Mutating a minibinder against a Pseudococcidae Reelin domain-containing protein

The target was a Reelin domain-containing protein from Pseudococcidae, possibly a single domain of it: MLKISAISFIILILVDQHYGFQSGAPEDVCLDMTPKHYNAKPQLPPAPYKITIDKFSIPEDGTIGVSIGGSEVFRGFLLQARDSQQKIVGKFESHSSAKLLNCLSGTNNAITHRNATDKFSIVLKWKPAGFKGSANFVATVLKSAPIFWTQLKSPQFEVV

The starting minibinder was: QEEDDFDFDFDDDEGELDEEFVREFLRLLREHLRVMNAALRNFYREQENVEDLEEQAAARSRFEAEVRENEERFDRAIEELVRRRQ

Structure prediction before any mutation:
């Protein structure tokens, strides 16, 4: 028999707020992509990570592989593709080690870590899903909850 | 009347309140946050005095290790608290 008390519910909420990093980024950071862990601020450049892409020009039905990695392990990330007007564009494919997000009014247009285990790299797949034009990937990468870099950018790519 | 099978009347649906569990959880959380905030302040102070990239990376690595230790300690304390209450 399972009893659900207000105390247990409060504890679940506090644990989630405190450990929100553990299960991926919440959707309320879709715009600024800035973690809210402890009173931590972003680390100054340069980051020990790079965001790279396997293709710089694709057709509408193409796919881009985008990689996150570098000289240090990381535990978390949030990744989006953004156009020249900073709109979130395209869709990510599912990945066993990642969780898809529905940012703003879109669907599957951001992707974050599923858990906060150490990662050396991750490769994610992205599709234009009706988008045409210039874009690049933008990421936040977390070495740990209070140690993170924002505004990591891939090279620009084109969807023709 | 809404005779639904799902009633969330707090006082009637809850036969037990575990005030001691919540009190201990909040004590552990407060201590963890205190330790982490102190560690973070020290880390930022250290960063202000270092411009060399290798030294910055070393400082981050030391701080990250401290963060891991503190998080693991807190996680173990919570797991033990949960285990003892079930």
């Amino acid at each position: 028999m399972l009893k659900i008390s207000a105390i247990s519910f409060i504890i679940l909420i506090l644990v989630d707020q405190h450990y929100g990093f553990q299960s991926g980024a919440p959707e309320d950071v879709c715009l600024d992509m800035t973690p809210k862990h402890y009173n931590a601020k972003p680390q100054l450049p340069p980051a020990p990570y790079k965001i790279t892409i396997d293709k710089f020009s694709i057709p509408e039905d193409g796919t881009i592989g985008v990689s996150i990695g570098g000289s240090e392990v990381f535990r978390g990330f949030l990744l989006q593709a953004r156009d020249s007007q900073q709109k979130i564009v395209g869709k990510f494919e599912s990945h066993s080690s990642a969780k898809l997000l529905n940012c703003l009014s879109g669907t599957n247009n951001a992707i974050t870590h599923r858990n906060a285990t150490d990662k050396f790299s991750i490769v994610l797949k992205w599709k234009p899903a009706g988008f045409k034009g210039s874009a690049n990937f933008v990421a936040t990468v977390l070495k740990s909850a209070p140690i993170f870099w924002t505004q990591l950018k891939s090279p620009q790519f084109e969807v023709v | 009347q809404e005779e639904d099978d799902f009633d969330f009347d707090f006082d009637d649906d809850e036969g037990e309140l575990d005030e001691e569990f919540v009190r201990e959880f909040l004590r552990l959380l407060r201590e963890h946050l205190r330790v982490m905030n102190a560690a973070l302040r020290n880390f930022y102070r250290e960063q202000e005095n270092v411009e060399d990239l290798e030294e910055q990376a070393a400082a981050r690595s030391r701080f990250e290790a401290e963060v891991r230790e503190n998080e693991e300690r807190f996680d173990r304390a919570i797991e033990e608290l949960v285990r003892r209450r079930q």

All structures and binding outcomes here were computed predictions rather than measurements.

Trial 1 mutated the binder's E to M at position 14 and M to F at position 36. Predicted binding was weaker. Position 14, in the first helix, lost its faint touch on target I4 and S5. In the second helix, F36 kept methionine's contact with target Y38 and added P146, but the binder shifted and its L33 left Y38. The rigid ring may have disturbed neighbouring packing.

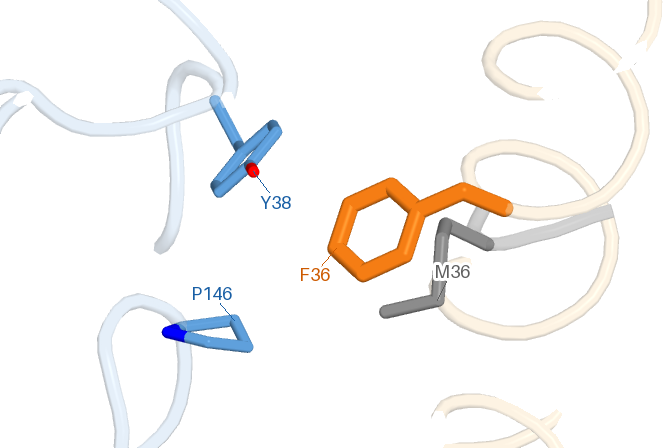
M to F at position 36 beside target Y38 and P146, with the old side chain gray, the new one orange and target residues blue. In every panel, a dashed line is a polar contact in that particular model; the text goes by what most predictions agree on, which may be fewer bonds.

Trial 2 changed L to Y at position 17 and Q to D at position 47, and the modelled interface deteriorated. Loop residue L17 had grazed target I7, while tyrosine found no lasting partner. Q47 had hydrogen-bonded to target Q43, but the shorter aspartate only brushed L44.

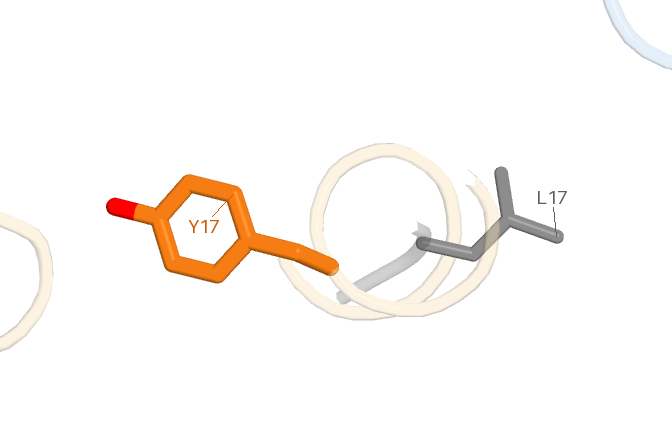
L to Y at position 17, with the old binder overlaid on the new pose and no target residue close enough to draw.

Trial 3 combined E to K at position 14 with F to L at position 21. Predicted affinity held about level. K14 made no stable contact, and leucine packed against target I11 as phenylalanine had, suggesting that a smaller hydrophobic side chain sufficed there.

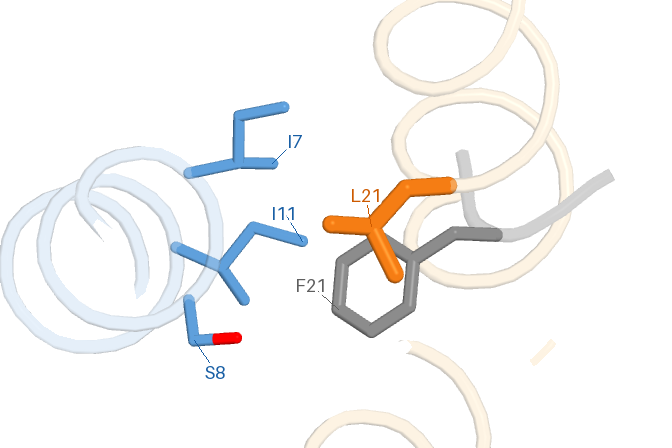
F to L at position 21 near target I7, S8 and I11, with the old binder overlaid on the new pose.

Trial 4 brought E to K at position 16 and D to H at position 75, leaving predicted binding essentially unchanged. Loop position 16 had no regular partner either way. In the third helix, D75 had packed on and hydrogen-bonded to target Y19, and histidine did neither.

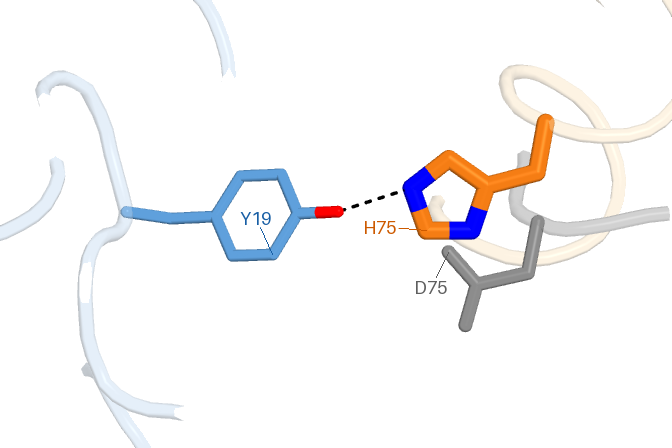
D to H at position 75, with target Y19.

Trial 5 changed M to L at position 36 and N to R at position 37. Predicted affinity fell sharply. M36 had rested on target Y38, and N37 had skimmed Y38 and N39. The variant could not be placed reliably, so its contacts offered no explanation.

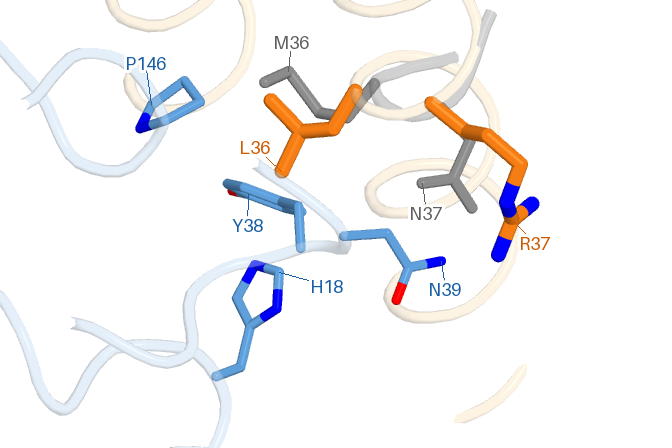
M to L at position 36 and N to R at position 37, overlaid on the earlier pose near target H18, Y38, N39 and P146.

Trial 6 paired F to Y at position 10 with D to A at position 75. The modelled interface was about as good as before. Neither ring at position 10 held onto the target, and alanine gave up the contact with target Y19, which again seemed dispensable. The starting design remained the current lead.

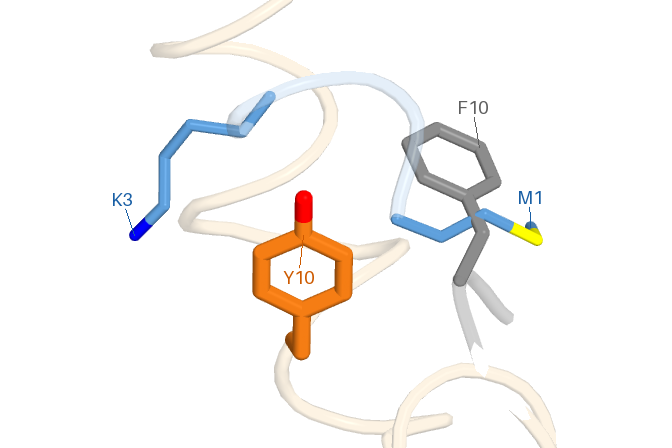
F to Y at position 10 near target M1 and K3, with the old binder overlaid on the new pose.

Trial 7 changed L to Y at position 33 and F to L at position 63, and predicted binding was stronger. L33 had packed against target H18 and Y38. Tyrosine kept both, reached L14 and Q17, and hydrogen-bonded to the backbone of L14 and H18. A large ring with a polar tip plausibly suited this end of the target's helix. In the binder's third helix, L63 kept target I147 but released P146, which binder L40 picked up as the pose moved. Both mutations entered the current lead, their separate effects unknown.

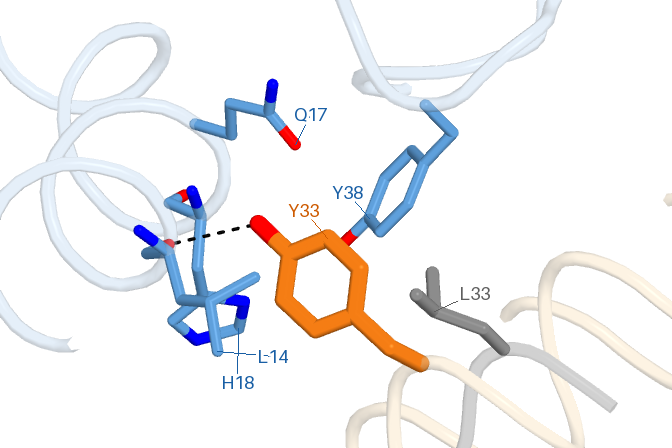
L to Y at position 33 among target L14, Q17, H18 and Y38.

Trial 8 made M to F at position 36 and E to K at position 71. The modelled interface deteriorated badly. F36 added target H18 to its Y38 contact. E71 had formed a salt bridge with target R75, whereas lysine lay against V15 and Y19, and binder H32 lost its hydrogen bond to Y38. Reversing the charge facing an arginine may have helped displace the binder.

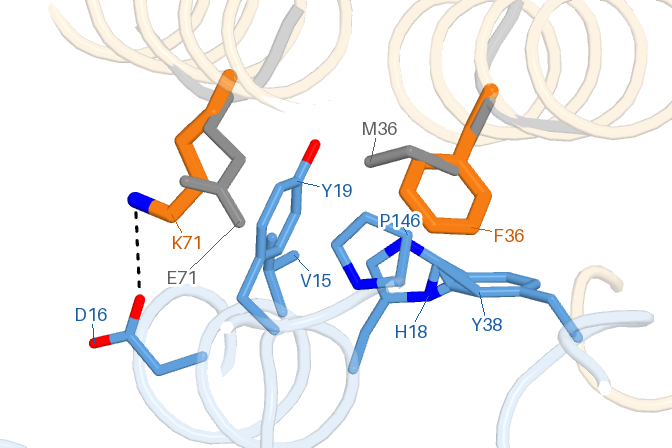
M to F at position 36 and E to K at position 71 near target V15, D16, H18, Y19, Y38 and P146, with the old binder overlaid on the new pose.

Trial 9, M to Y at position 36 and N to K at position 37, was predicted to diminish binding greatly. Both original residues had bordered target Y38. Bulkier replacements might have crowded that loop, but no trustworthy pose emerged to show it.

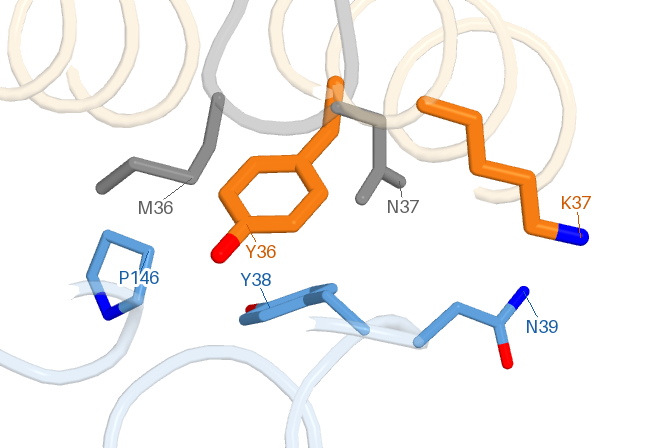
M to Y at position 36 and N to K at position 37, with target Y38, N39 and P146.

Trial 10 changed H to L at position 32 and L to W at position 40. Predicted binding was much weaker, and the new arrangement was uncertain. H32 had hydrogen-bonded to target H18 and Y38, which a leucine side chain cannot do. L40 had sat against target A40 and P146, where tryptophan may have been too large.

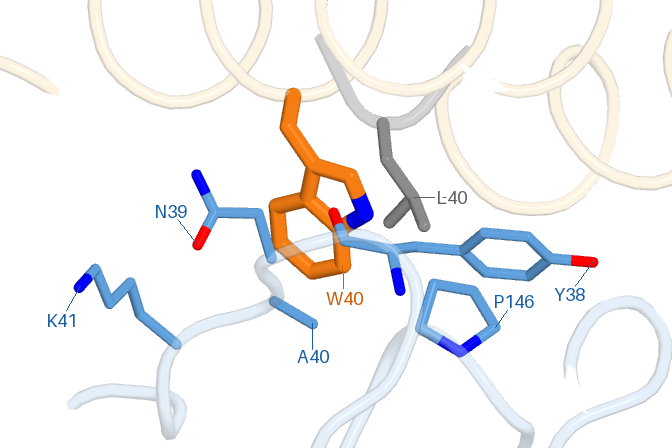
L to W at position 40, with target Y38, N39, A40, K41 and P146.

Trial 11 introduced L to I at position 40 and E to D at position 71. Predicted affinity dropped steeply. Isoleucine kept target P146 but traded A40 for Y38. Aspartate hydrogen-bonded to target H18 instead of pairing with R75, and binder H32 again lost its bond to Y38. Shape and reach may therefore have mattered even with the chemistry preserved.

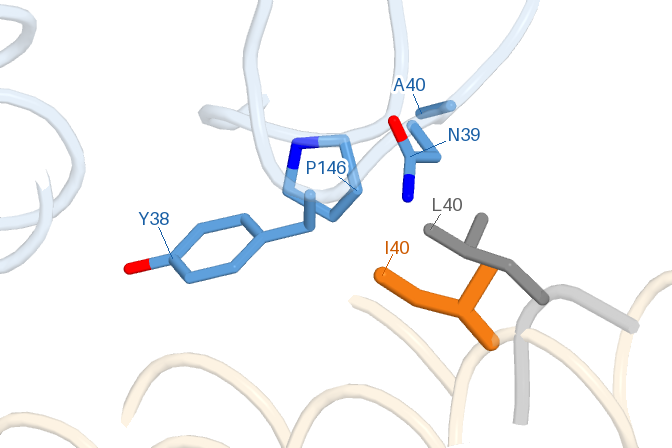
L to I at position 40, with target Y38, N39, A40 and P146.

Trial 12 changed Y to R at position 44 and F to Y at position 74, and predicted binding weakened. Y44 had lain against target K41 and hydrogen-bonded to its backbone. Arginine, perhaps unwelcome beside a lysine, made no persistent contact. Position 74 touched target H18 with either ring, making position 44 the likelier cause.

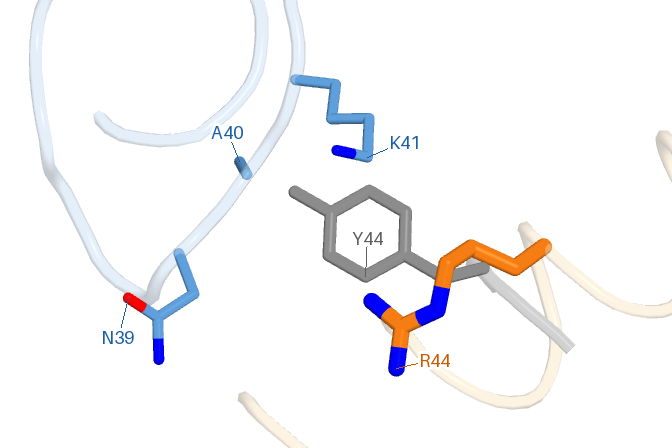
Y to R at position 44, with target N39, A40 and K41.

Trial 13, M to A at position 36 and R to L at position 60, left the modelled interface far poorer. No dependable pose was found. Alanine offered little to cover target Y38, and leucine could not reproduce the salt bridge to target E72 that R60 had made while packing on W149.

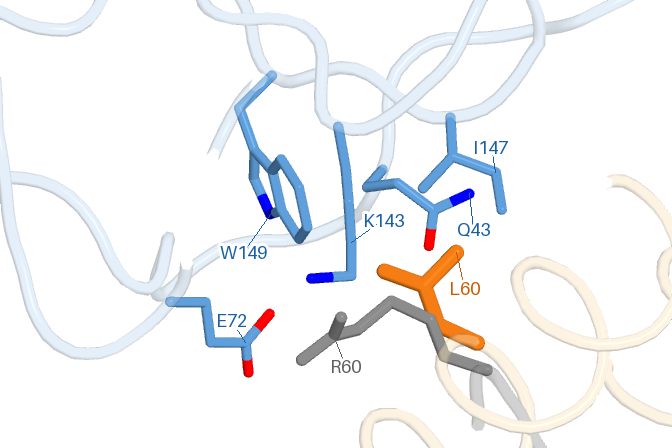
R to L at position 60, overlaid on the earlier pose near target Q43, E72, K143, I147 and W149.

Trial 14 changed F to L at position 43 and V to K at position 67. Predicted affinity fell a long way. F43 had packed on target Q43, and V67 on target P146. The new pose was unresolved, though a long, charged lysine would seem ill suited to covering a proline.

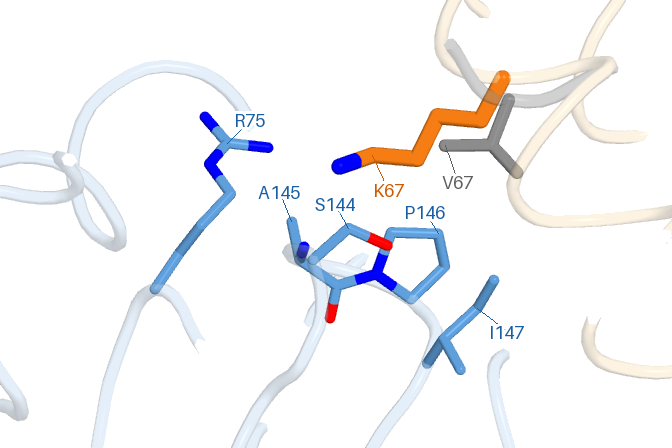
V to K at position 67, overlaid on the earlier pose near target R75, S144, A145, P146 and I147.

Trial 15, H to D at position 32 and Q to R at position 56, was predicted to boost binding. Aspartate preserved histidine's packing and hydrogen bonds with target H18 and Y38. Q56, in the third helix, had lacked a consistent partner, but the longer arginine lay along target L44 and hydrogen-bonded to the backbone of P45. Binder M36 also reached P146 as the pose adjusted. The new anchor may have helped, though neither mutation was tried alone. Both joined the current lead.

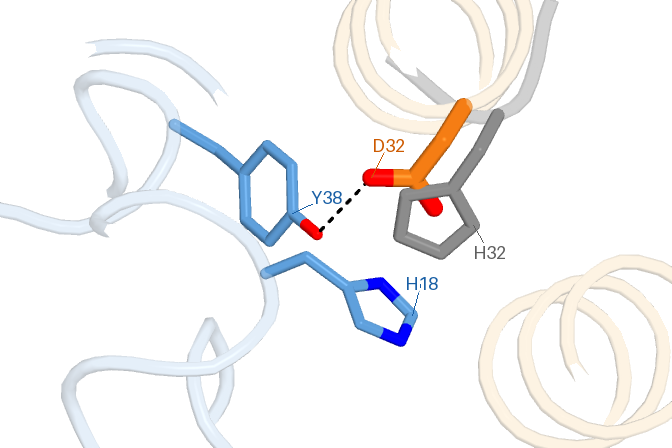
H to D at position 32, with target H18 and Y38.

Trial 16 changed N to V at position 37 and Q to V at position 47. Predicted binding was far weaker, with no reliable placement. N37 had only grazed target Y38, and Q47 no longer had a stable partner, so contacts did not explain the loss. Valine's low helix propensity might have unsettled the binder's second helix.

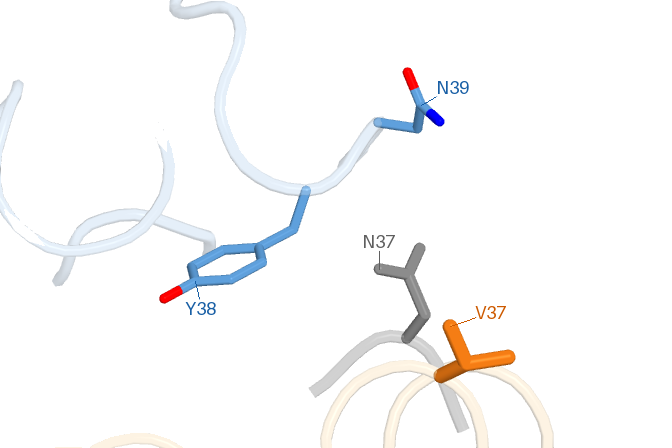
N to V at position 37, overlaid on the earlier pose near target Y38 and N39.

Trial 17 changed D to S at position 32 and L back to F at position 63. The modelled interface deteriorated severely. Serine still hydrogen-bonded to target H18 but lost Y38, and binder Y33 slipped off L14. F63 regained target P146 alongside I147. Serine may have been too short to link H18 and Y38, although the phenylalanine could also have contributed.

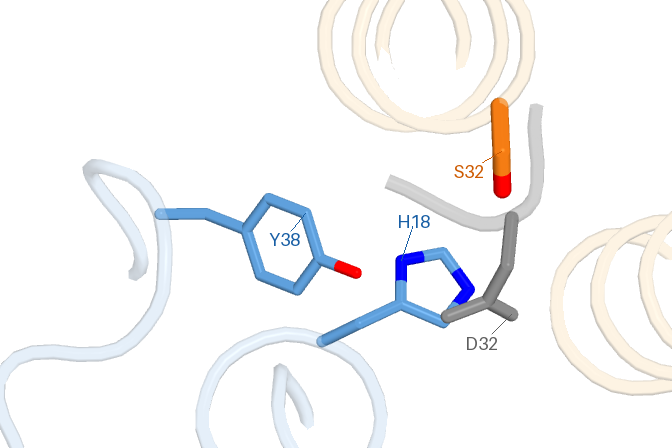
D to S at position 32, with target H18 and Y38.

The best design came from trial 15 and carried D32, Y33, R56 and L63. Its predicted binding was far stronger than the start's, with a confidently modelled interface: QEEDDFDFDFDDDEGELDEEFVREFLRLLREDYRVMNAALRNFYREQENVEDLEERAAARSRLEAEVRENEERFDRAIEELVRRRQ

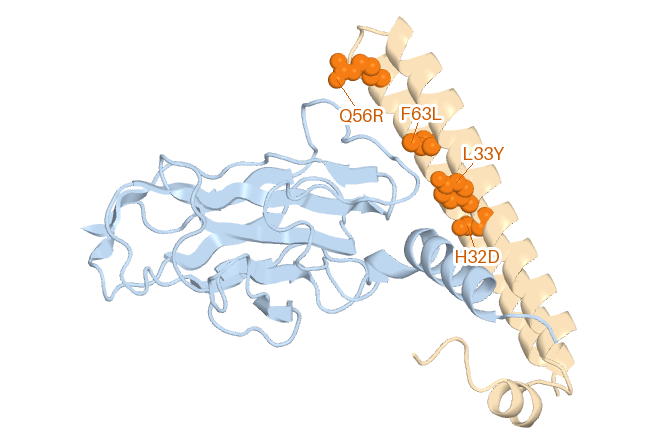
The final complex, with the target pale blue, the binder pale orange and side chains that differ from the start as orange spheres.

The predictions favored an interface carried by the binder's second and third helices, although paired mutations left each preference an inference. Against the target's helix, they favored hydrophobic F25 and L29 on I11 and V15, tyrosine at position 33 spanning L14, Q17 and Y38, and aspartate or histidine at position 32 hydrogen-bonding to both H18 and Y38. Along the target's loops, they favored flexible methionine at 36, leucine at 40, aromatics at 43 and 44, and arginine at 56 reaching L44 and P45. Modest hydrophobic residues at binder positions 63 and 67 covered target I147 and P146, while binder R60 and E71 paired with target E72 and R75.

The predictions argued against replacing binder M36, N37 or L40, losing the hydrogen bond to target Y38, disrupting those salt bridges, or putting positive charge at binder positions 44 and 67. Binder positions 10, 14, 16, 21 and 75 appeared more forgiving.